# Side-chain swaps in a minibinder against a cyanobacterial Panacea domain protein

The target was an antitoxin SocA-like Panacea domain-containing protein from Cyanophyceae, possibly a single domain of it. Its site was largely helical, with a hydrophobic centre bordered by many glutamates and a few basic residues.

Target sequence: MAITTSSAITDYFIWLANETGSLLSNLKLQKLVYYAQAWYLALHDQPLFDEDFEAWVHGPVIPALYQEYKKFGWKPVLKDVESPNFSDQVHEFLAELSEVYFGCDAFELEQMTHREDPWIEARGNIPQDAPSNAIISKEAMKEYYQKRAEAEED

Starting 68-residue binder: QSYADLFSYRRLLARARREYGPAVGADSAAGQRLLRHIAYPMFREIMQKVVAKDLGLDDEEREAYFAQ

Structure prediction before any mutation:
């Protein structure tokens, strides 16, 4: 079912940040990992990893990943990592995903997730500023991004 | 009732094969690699258009935004 782990996908983005001299916060990492999973589900009908996102106030978050990088607070994550060993398909996918999302501003990414059905549906009727641990459905992620892609595919 | 032929890599690859297959020798390993190199830019462009709509960018602004 899943072909890697959320930690490996995170290491890829940290590695990319190191290679390009970019700065990544914990929350931006969560969004990049979220978009990687969402588009992989839409593109291949298969999750990259099994871990679920929760619909937090500031967008989708994997709690265990958040806890791992929480020590950096709002500062850039500093970790010396090698690019993980992925299949060519996954490497090619992450390269294309990164060309689109890696340079996006963290605030823009957060606002985008707030407007998208997977996060909204997981939040249900609770106020936008209220805490929630509700699970964001993988099926909702797949269906939403399939529909968004369909609308733009000519 | 038609169940959606929703977006997928297989659909992008089929489109690439339909348009470029004869030219690239799609039945060979080399041809298959070339088709992936055509399909992934199609995927990237789709993602760019999705992001641009979320950011309210027109076509010219989208091109500039992703060119950095």

Every structure and outcome below was computed, and no binding was measured. Each round applied one or more swaps to the baseline, the best design up to that point. Residues belong to the binder unless identified as the target's.

## The end of helix 2 and the N-terminal loop

Round 1 put leucine in place of Asp54 and came out far behind in the prediction. Near the end of helix 2, the aspartate had formed a salt bridge with target Arg148 and a backbone hydrogen bond to target Arg115, while lying close to the like charge of target Glu116. The variant could not be placed reliably, so it is only an inference that this sequence depended on the salt bridge.

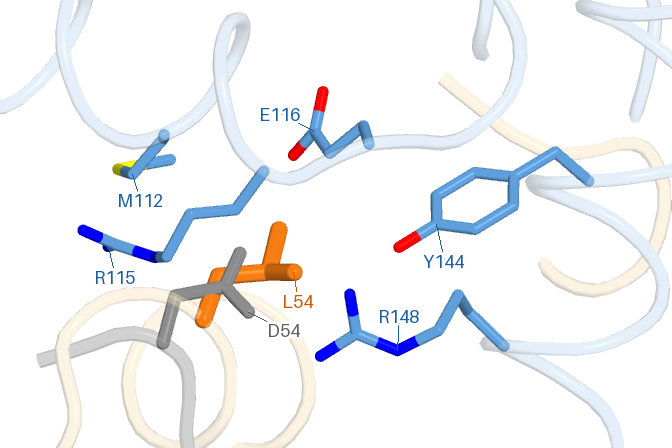
Leucine (orange) in place of Asp54 (gray), overlaid on the baseline pose, with target Met112, Arg115, Glu116 and Arg148 in blue. Here and below, any dashes link polar atoms that lie close in one sampled model; the text goes by what most predictions agree on, which may be fewer bonds.

Round 2 combined threonine in place of Phe7, aspartate in place of Ala30, isoleucine in place of Val50 and arginine in place of Tyr65, giving a poorer predicted binder. In the N-terminal loop, Phe7 had rested against target Ala42, Leu43, Gln146 and Ala149, whereas threonine only grazed target Glu150. Backbone hydrogen bonds from positions 7, 9 and 50 disappeared, although Arg65 paired with target Glu108. Losing the ring plausibly contributed, but no swap was isolated.

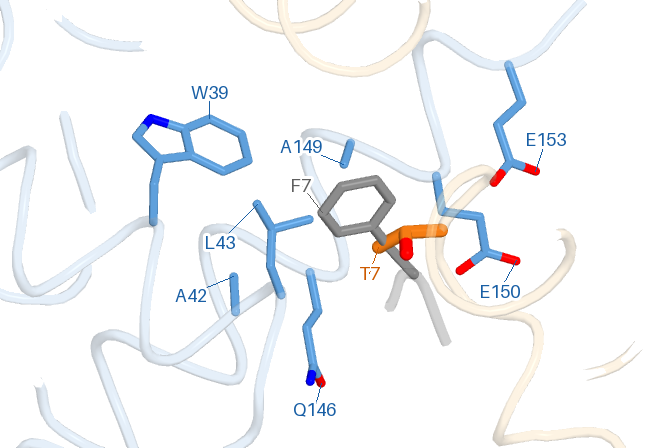
Threonine in place of Phe7, with target Ala42, Leu43, Gln146, Ala149 and Glu150.

## The hydrophobic centre and its flanks

In round 3, histidine in place of Phe43 was far inferior by the score. The phenyl ring had projected from helix 2 among target Trp39, Leu43 and Phe93. No dependable complex emerged, probably because the smaller, polar imidazole suited these nonpolar neighbours poorly.

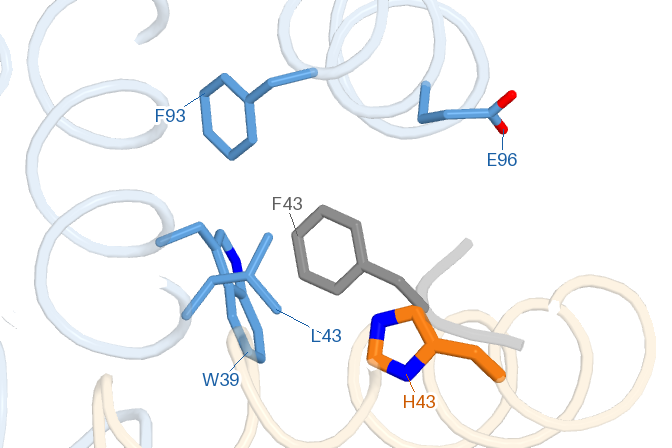
Histidine in place of Phe43, overlaid on the baseline pose, with target Trp39, Leu43, Phe93 and Glu96.

Round 4 introduced lysine in place of both Tyr9 and Arg11, and phenylalanine in place of both Leu12 and Asp54. The modelled interface deteriorated sharply. In helix 1, Tyr9 had lain against target Leu43 and His44, Arg11 had paired with target Glu150 and Glu153, and Leu12 had made only marginal contact. The Asp54 charge was removed too, and with the variant's position uncertain, the cause remained unresolved.

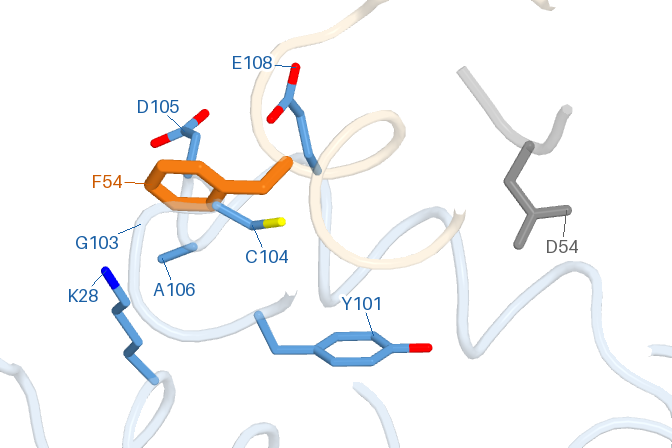
Phenylalanine in place of Asp54, overlaid on the baseline pose, with target Lys28, Tyr101, Cys104 and Glu108.

Round 5 put isoleucine in place of Leu6, leucine in place of Ile46, tryptophan in place of Met47 and glycine in place of Gln48. It was a much poorer predicted binder, with no trustworthy placement. Flexible Met47 had fitted among target Trp39, Glu96, Leu97, Val100 and Tyr101, where a rigid indole may have been too bulky. Glycine also removed a side chain that had met target Val100 and could have destabilized helix 2.

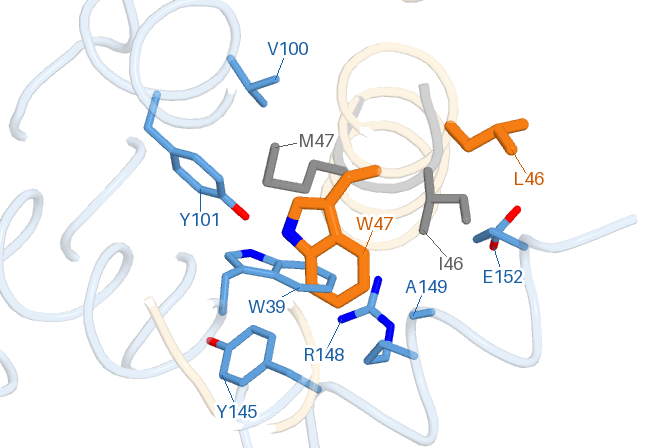
Tryptophan in place of Met47 and leucine in place of Ile46, overlaid on the baseline pose, with target Trp39, Val100, Tyr101 and Ala149.

With glutamine in place of Leu6, lysine in place of Arg11, asparagine in place of Arg36 and phenylalanine in place of Val50, round 6 came out behind in the prediction. Phe50 kept valine's contacts with target Trp39 and Arg148 and also reached target Glu116, Tyr144 and Tyr145, but lost the backbone hydrogen bond. Salt bridges from position 11 to target Glu150 and from position 36 to target Glu92 vanished as well. These polar losses may have outweighed the added packing.

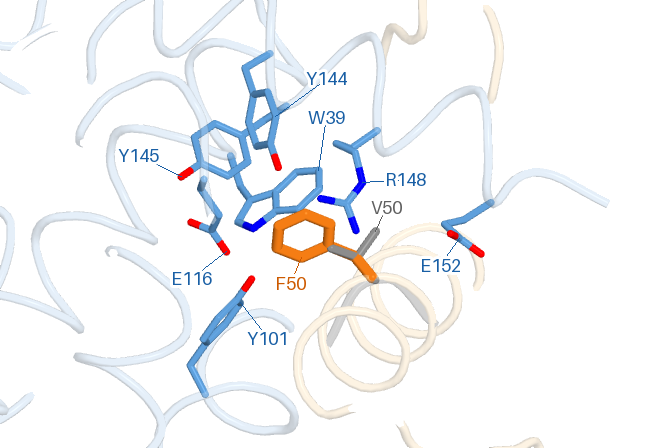
Phenylalanine in place of Val50, with target Trp39, Glu116, Tyr144, Tyr145 and Arg148.

## The N-terminal segment and helix 3

Round 7, phenylalanine in place of Tyr9, was far inferior by the score. Tyr9 had shared a backbone-to-backbone hydrogen bond with target Leu43, which did not involve the deleted hydroxyl. The variant had no reliable orientation, and the contacts did not explain the drop.

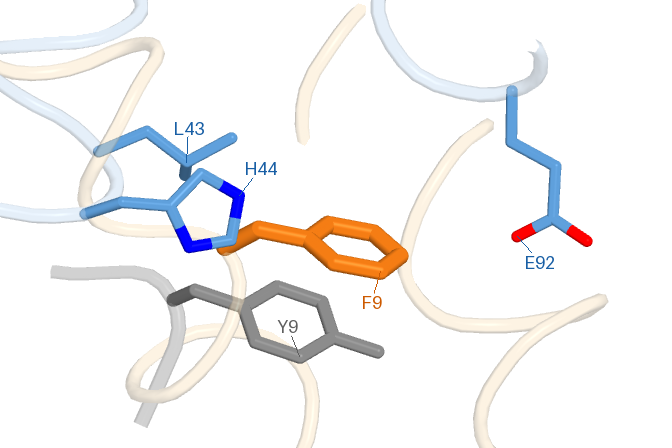
Phenylalanine in place of Tyr9, overlaid on the baseline pose, with target Leu43, His44 and Glu92.

In round 8, with isoleucine in place of Phe7 and methionine in place of Leu12, the modelled interface deteriorated. Neither new residue held a consistent contact, although Tyr40 gained a hydrogen bond to target His44. Since Leu12 had hardly reached the target, the likelier cost was at position 7, where hydrophobicity without the ring seemed insufficient.

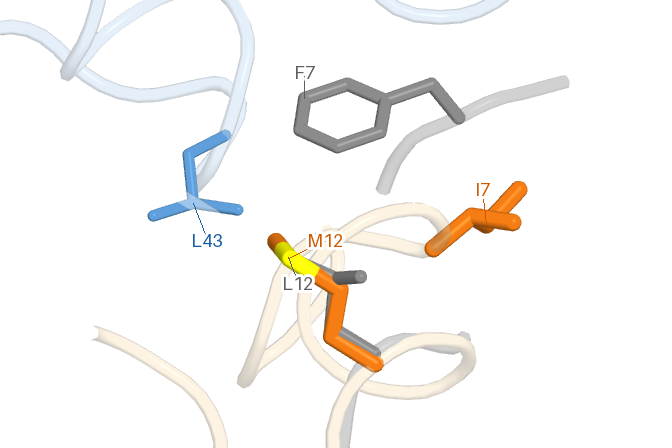
Isoleucine in place of Phe7 and methionine in place of Leu12, with the old binder overlaid on the new pose and target Leu43 drawn.

Round 9 put arginine in place of Leu6 and lysine in place of Tyr65. It came out ahead in the prediction and replaced the starting design as the baseline. Arg6 kept the contact with target Gln146. In helix 3, Lys65 gave up tyrosine's contact with target Cys104 and exchanged a hydrogen bond to target Glu108 for a salt bridge. Phe7 gained contact with target Glu150 as Arg11 lost its bridge there, and Leu55 reached target Met112. Added positive charge plausibly suited the acidic site, though neither swap could be credited alone.

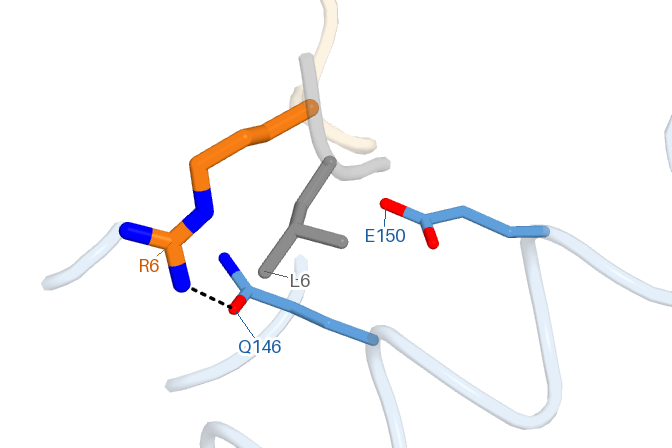
Arginine in place of Leu6, with target Gln146 and Glu150.

Round 10 combined lysine in place of Gln1, valine in place of Tyr40, tyrosine in place of Phe43 and aspartate in place of Phe66. The result was a far poorer predicted binder whose placement was uncertain. Aspartate put a charge where Phe66 had covered target Val100, and Tyr43 added a hydroxyl to a ring from the hydrophobic centre. Either could have been costly, as could shortening Tyr40 or disturbing the hydrogen bond from Gln1 to target Glu150.

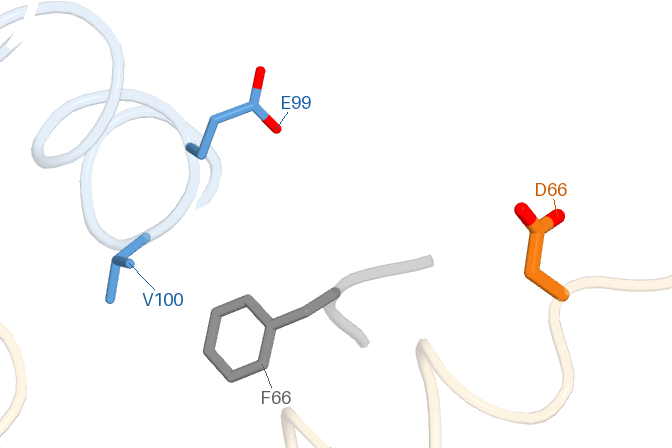
Aspartate in place of Phe66, overlaid on the baseline pose, with target Glu99 and Val100.

Round 11 again put phenylalanine in place of Tyr9. It was superior by the score and was carried forward. Phe9 retained the backbone hydrogen bond and the packing against target Leu43 and His44, so the contacts did not account for the gain. The contrast with round 7 suggested that the swap's effect depended on the surrounding sequence, which now included Arg6 and Lys65.

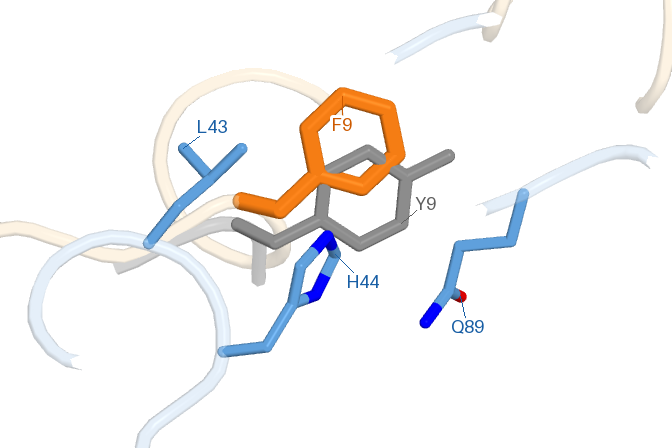
Phenylalanine in place of Tyr9, with target Leu43, His44 and Gln89.

## Helix 2 and the charged rim

Round 12, with threonine in place of Ser28 and leucine in place of Asp54, came out about level in the prediction and was not kept. Loop position 28 had no lasting target contact in either form. Leu54 lay against target Met112 and Glu116 and kept the backbone hydrogen bond to target Arg115. Relief of charge repulsion may have balanced the loss of both the salt bridge and Val50's backbone hydrogen bond to target Arg148.

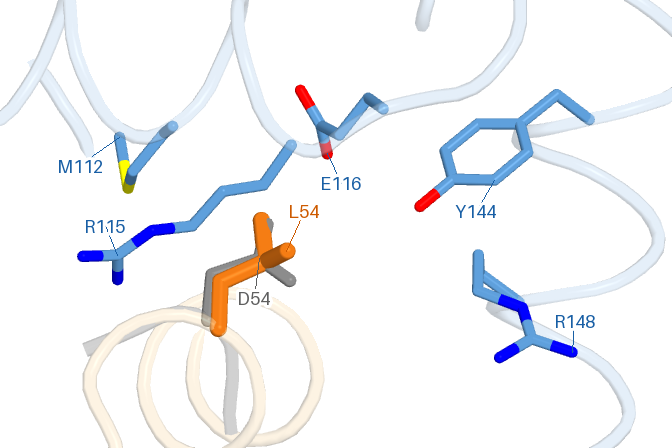
Leucine in place of Asp54, with target Met112, Arg115, Glu116, Tyr144 and Arg148.

Round 13 brought proline in place of Ser2, arginine in place of His37, serine in place of Pro41 and leucine in place of Asp54. The modelled interface improved, and all four swaps entered the baseline. Leu54 made much the same trade as in round 12 but also nestled against target Arg115, while Ile46 gained contact with target Glu153 and Val51 left target Val100. The other swapped residues made no persistent contact. They may have helped indirectly, by freeing helix 2 of a proline or adding positive charge.

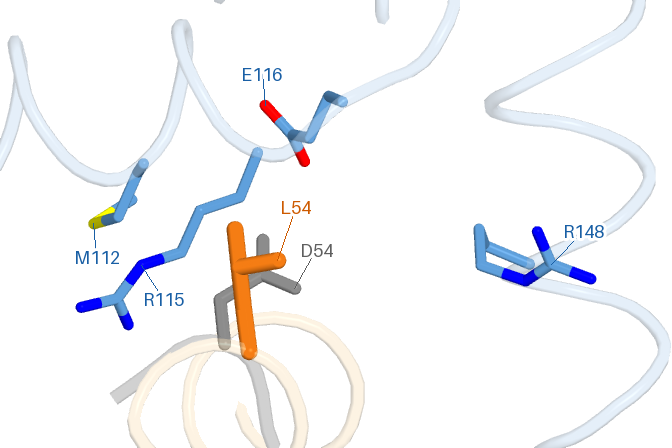
Leucine in place of Asp54, with target Met112, Arg115, Glu116 and Arg148.

Leucine in place of Arg15 and histidine in place of Tyr40 left round 14 far behind in the prediction. Arg15 had hydrogen-bonded to the backbone of target Glu153, and Tyr40 had lain across target Glu92 and Glu96. Either loss might have loosened the rim, but there was no dependable complex to inspect.

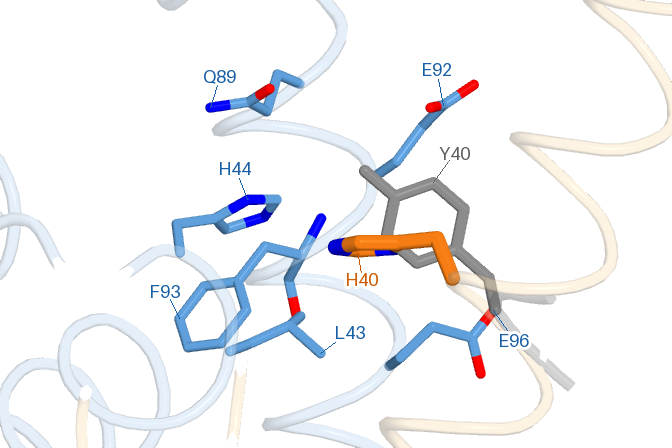
Histidine in place of Tyr40, overlaid on the baseline pose, with target His44, Glu92, Phe93 and Glu96.

Round 15 put isoleucine in place of Phe7, leucine in place of Tyr40, methionine in place of Arg44 and phenylalanine in place of Leu54. It was far inferior by the score and could not be positioned with confidence. Methionine could not reproduce Arg44's salt bridge with target Glu96, and the Phe7 ring was again missing. Both were plausible causes, as was extra bulk at position 54.

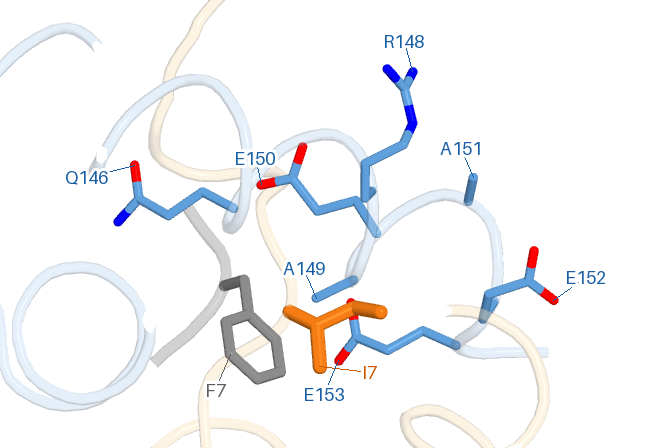
Isoleucine in place of Phe7, overlaid on the baseline pose, with target Gln146, Ala149, Glu150 and Glu153.

In round 16, leucine in place of Tyr40 alone was roughly equal by the score, and the baseline stood. Leucine covered target Glu92 and Glu96 as tyrosine had, suggesting that a sizeable nonpolar surface sufficed here. This swap by itself was therefore unlikely to explain round 15.

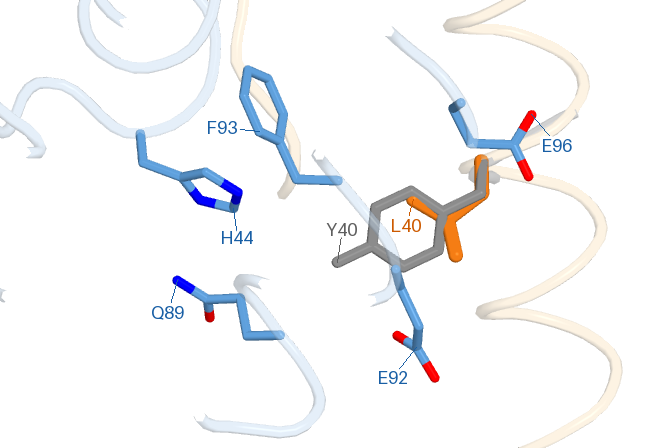
Leucine in place of Tyr40, with target His44, Gln89, Glu92, Phe93 and Glu96.

Round 17, histidine in place of Arg6, gave a comparable predicted binder and was not adopted. In the baseline, Arg6 had touched target Gln146 and formed a salt bridge with target Glu150, whereas histidine only brushed them. Arg11 took up a bridge to the same glutamate, perhaps compensating.

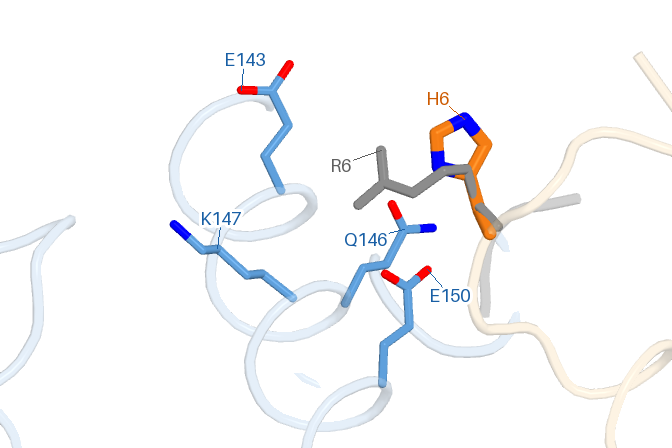
Histidine in place of Arg6, with target Glu143, Gln146, Lys147 and Glu150.

## The whole interface

The best design came from round 13 and differed from the start by Pro2, Arg6, Phe9, Arg37, Ser41, Leu54 and Lys65. It was a far better predicted binder than the starting design, with a confidently modelled interface.

Final sequence: QPYADRFSFRRLLARARREYGPAVGADSAAGQRLLRRIAYSMFREIMQKVVAKLLGLDDEEREAKFAQ

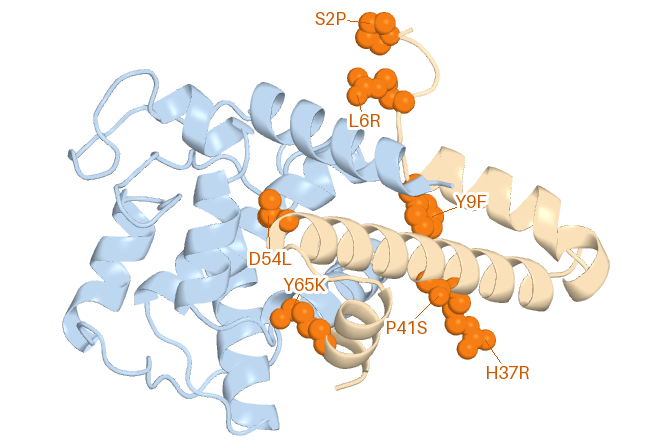
The final complex, with the target pale blue, the binder pale orange and side chains that differ from the start as orange spheres.

The predictions favored a hydrophobic face on helix 2, with Phe43, Met47, Val50 and Val51 covering the patch around target Trp39, Leu43, Phe93 and Tyr101. Beside it, they favored phenylalanine at position 7 and an aromatic residue at position 9, its backbone bonded to target Leu43. Basic side chains at positions 6, 11, 36, 44, 53 and 65 met the target's glutamates, although histidine was tolerated at position 6. Position 40 accepted tyrosine or leucine, while Phe9 and Leu54 were accommodated only after other swaps.

The predictions disfavored a more polar ring at position 43 and, on evidence from combined swaps only, smaller residues at position 7, bulky aromatics at positions 47, 50 and 54, an acid at position 66, and removal of the arginines at positions 15, 36 and 44.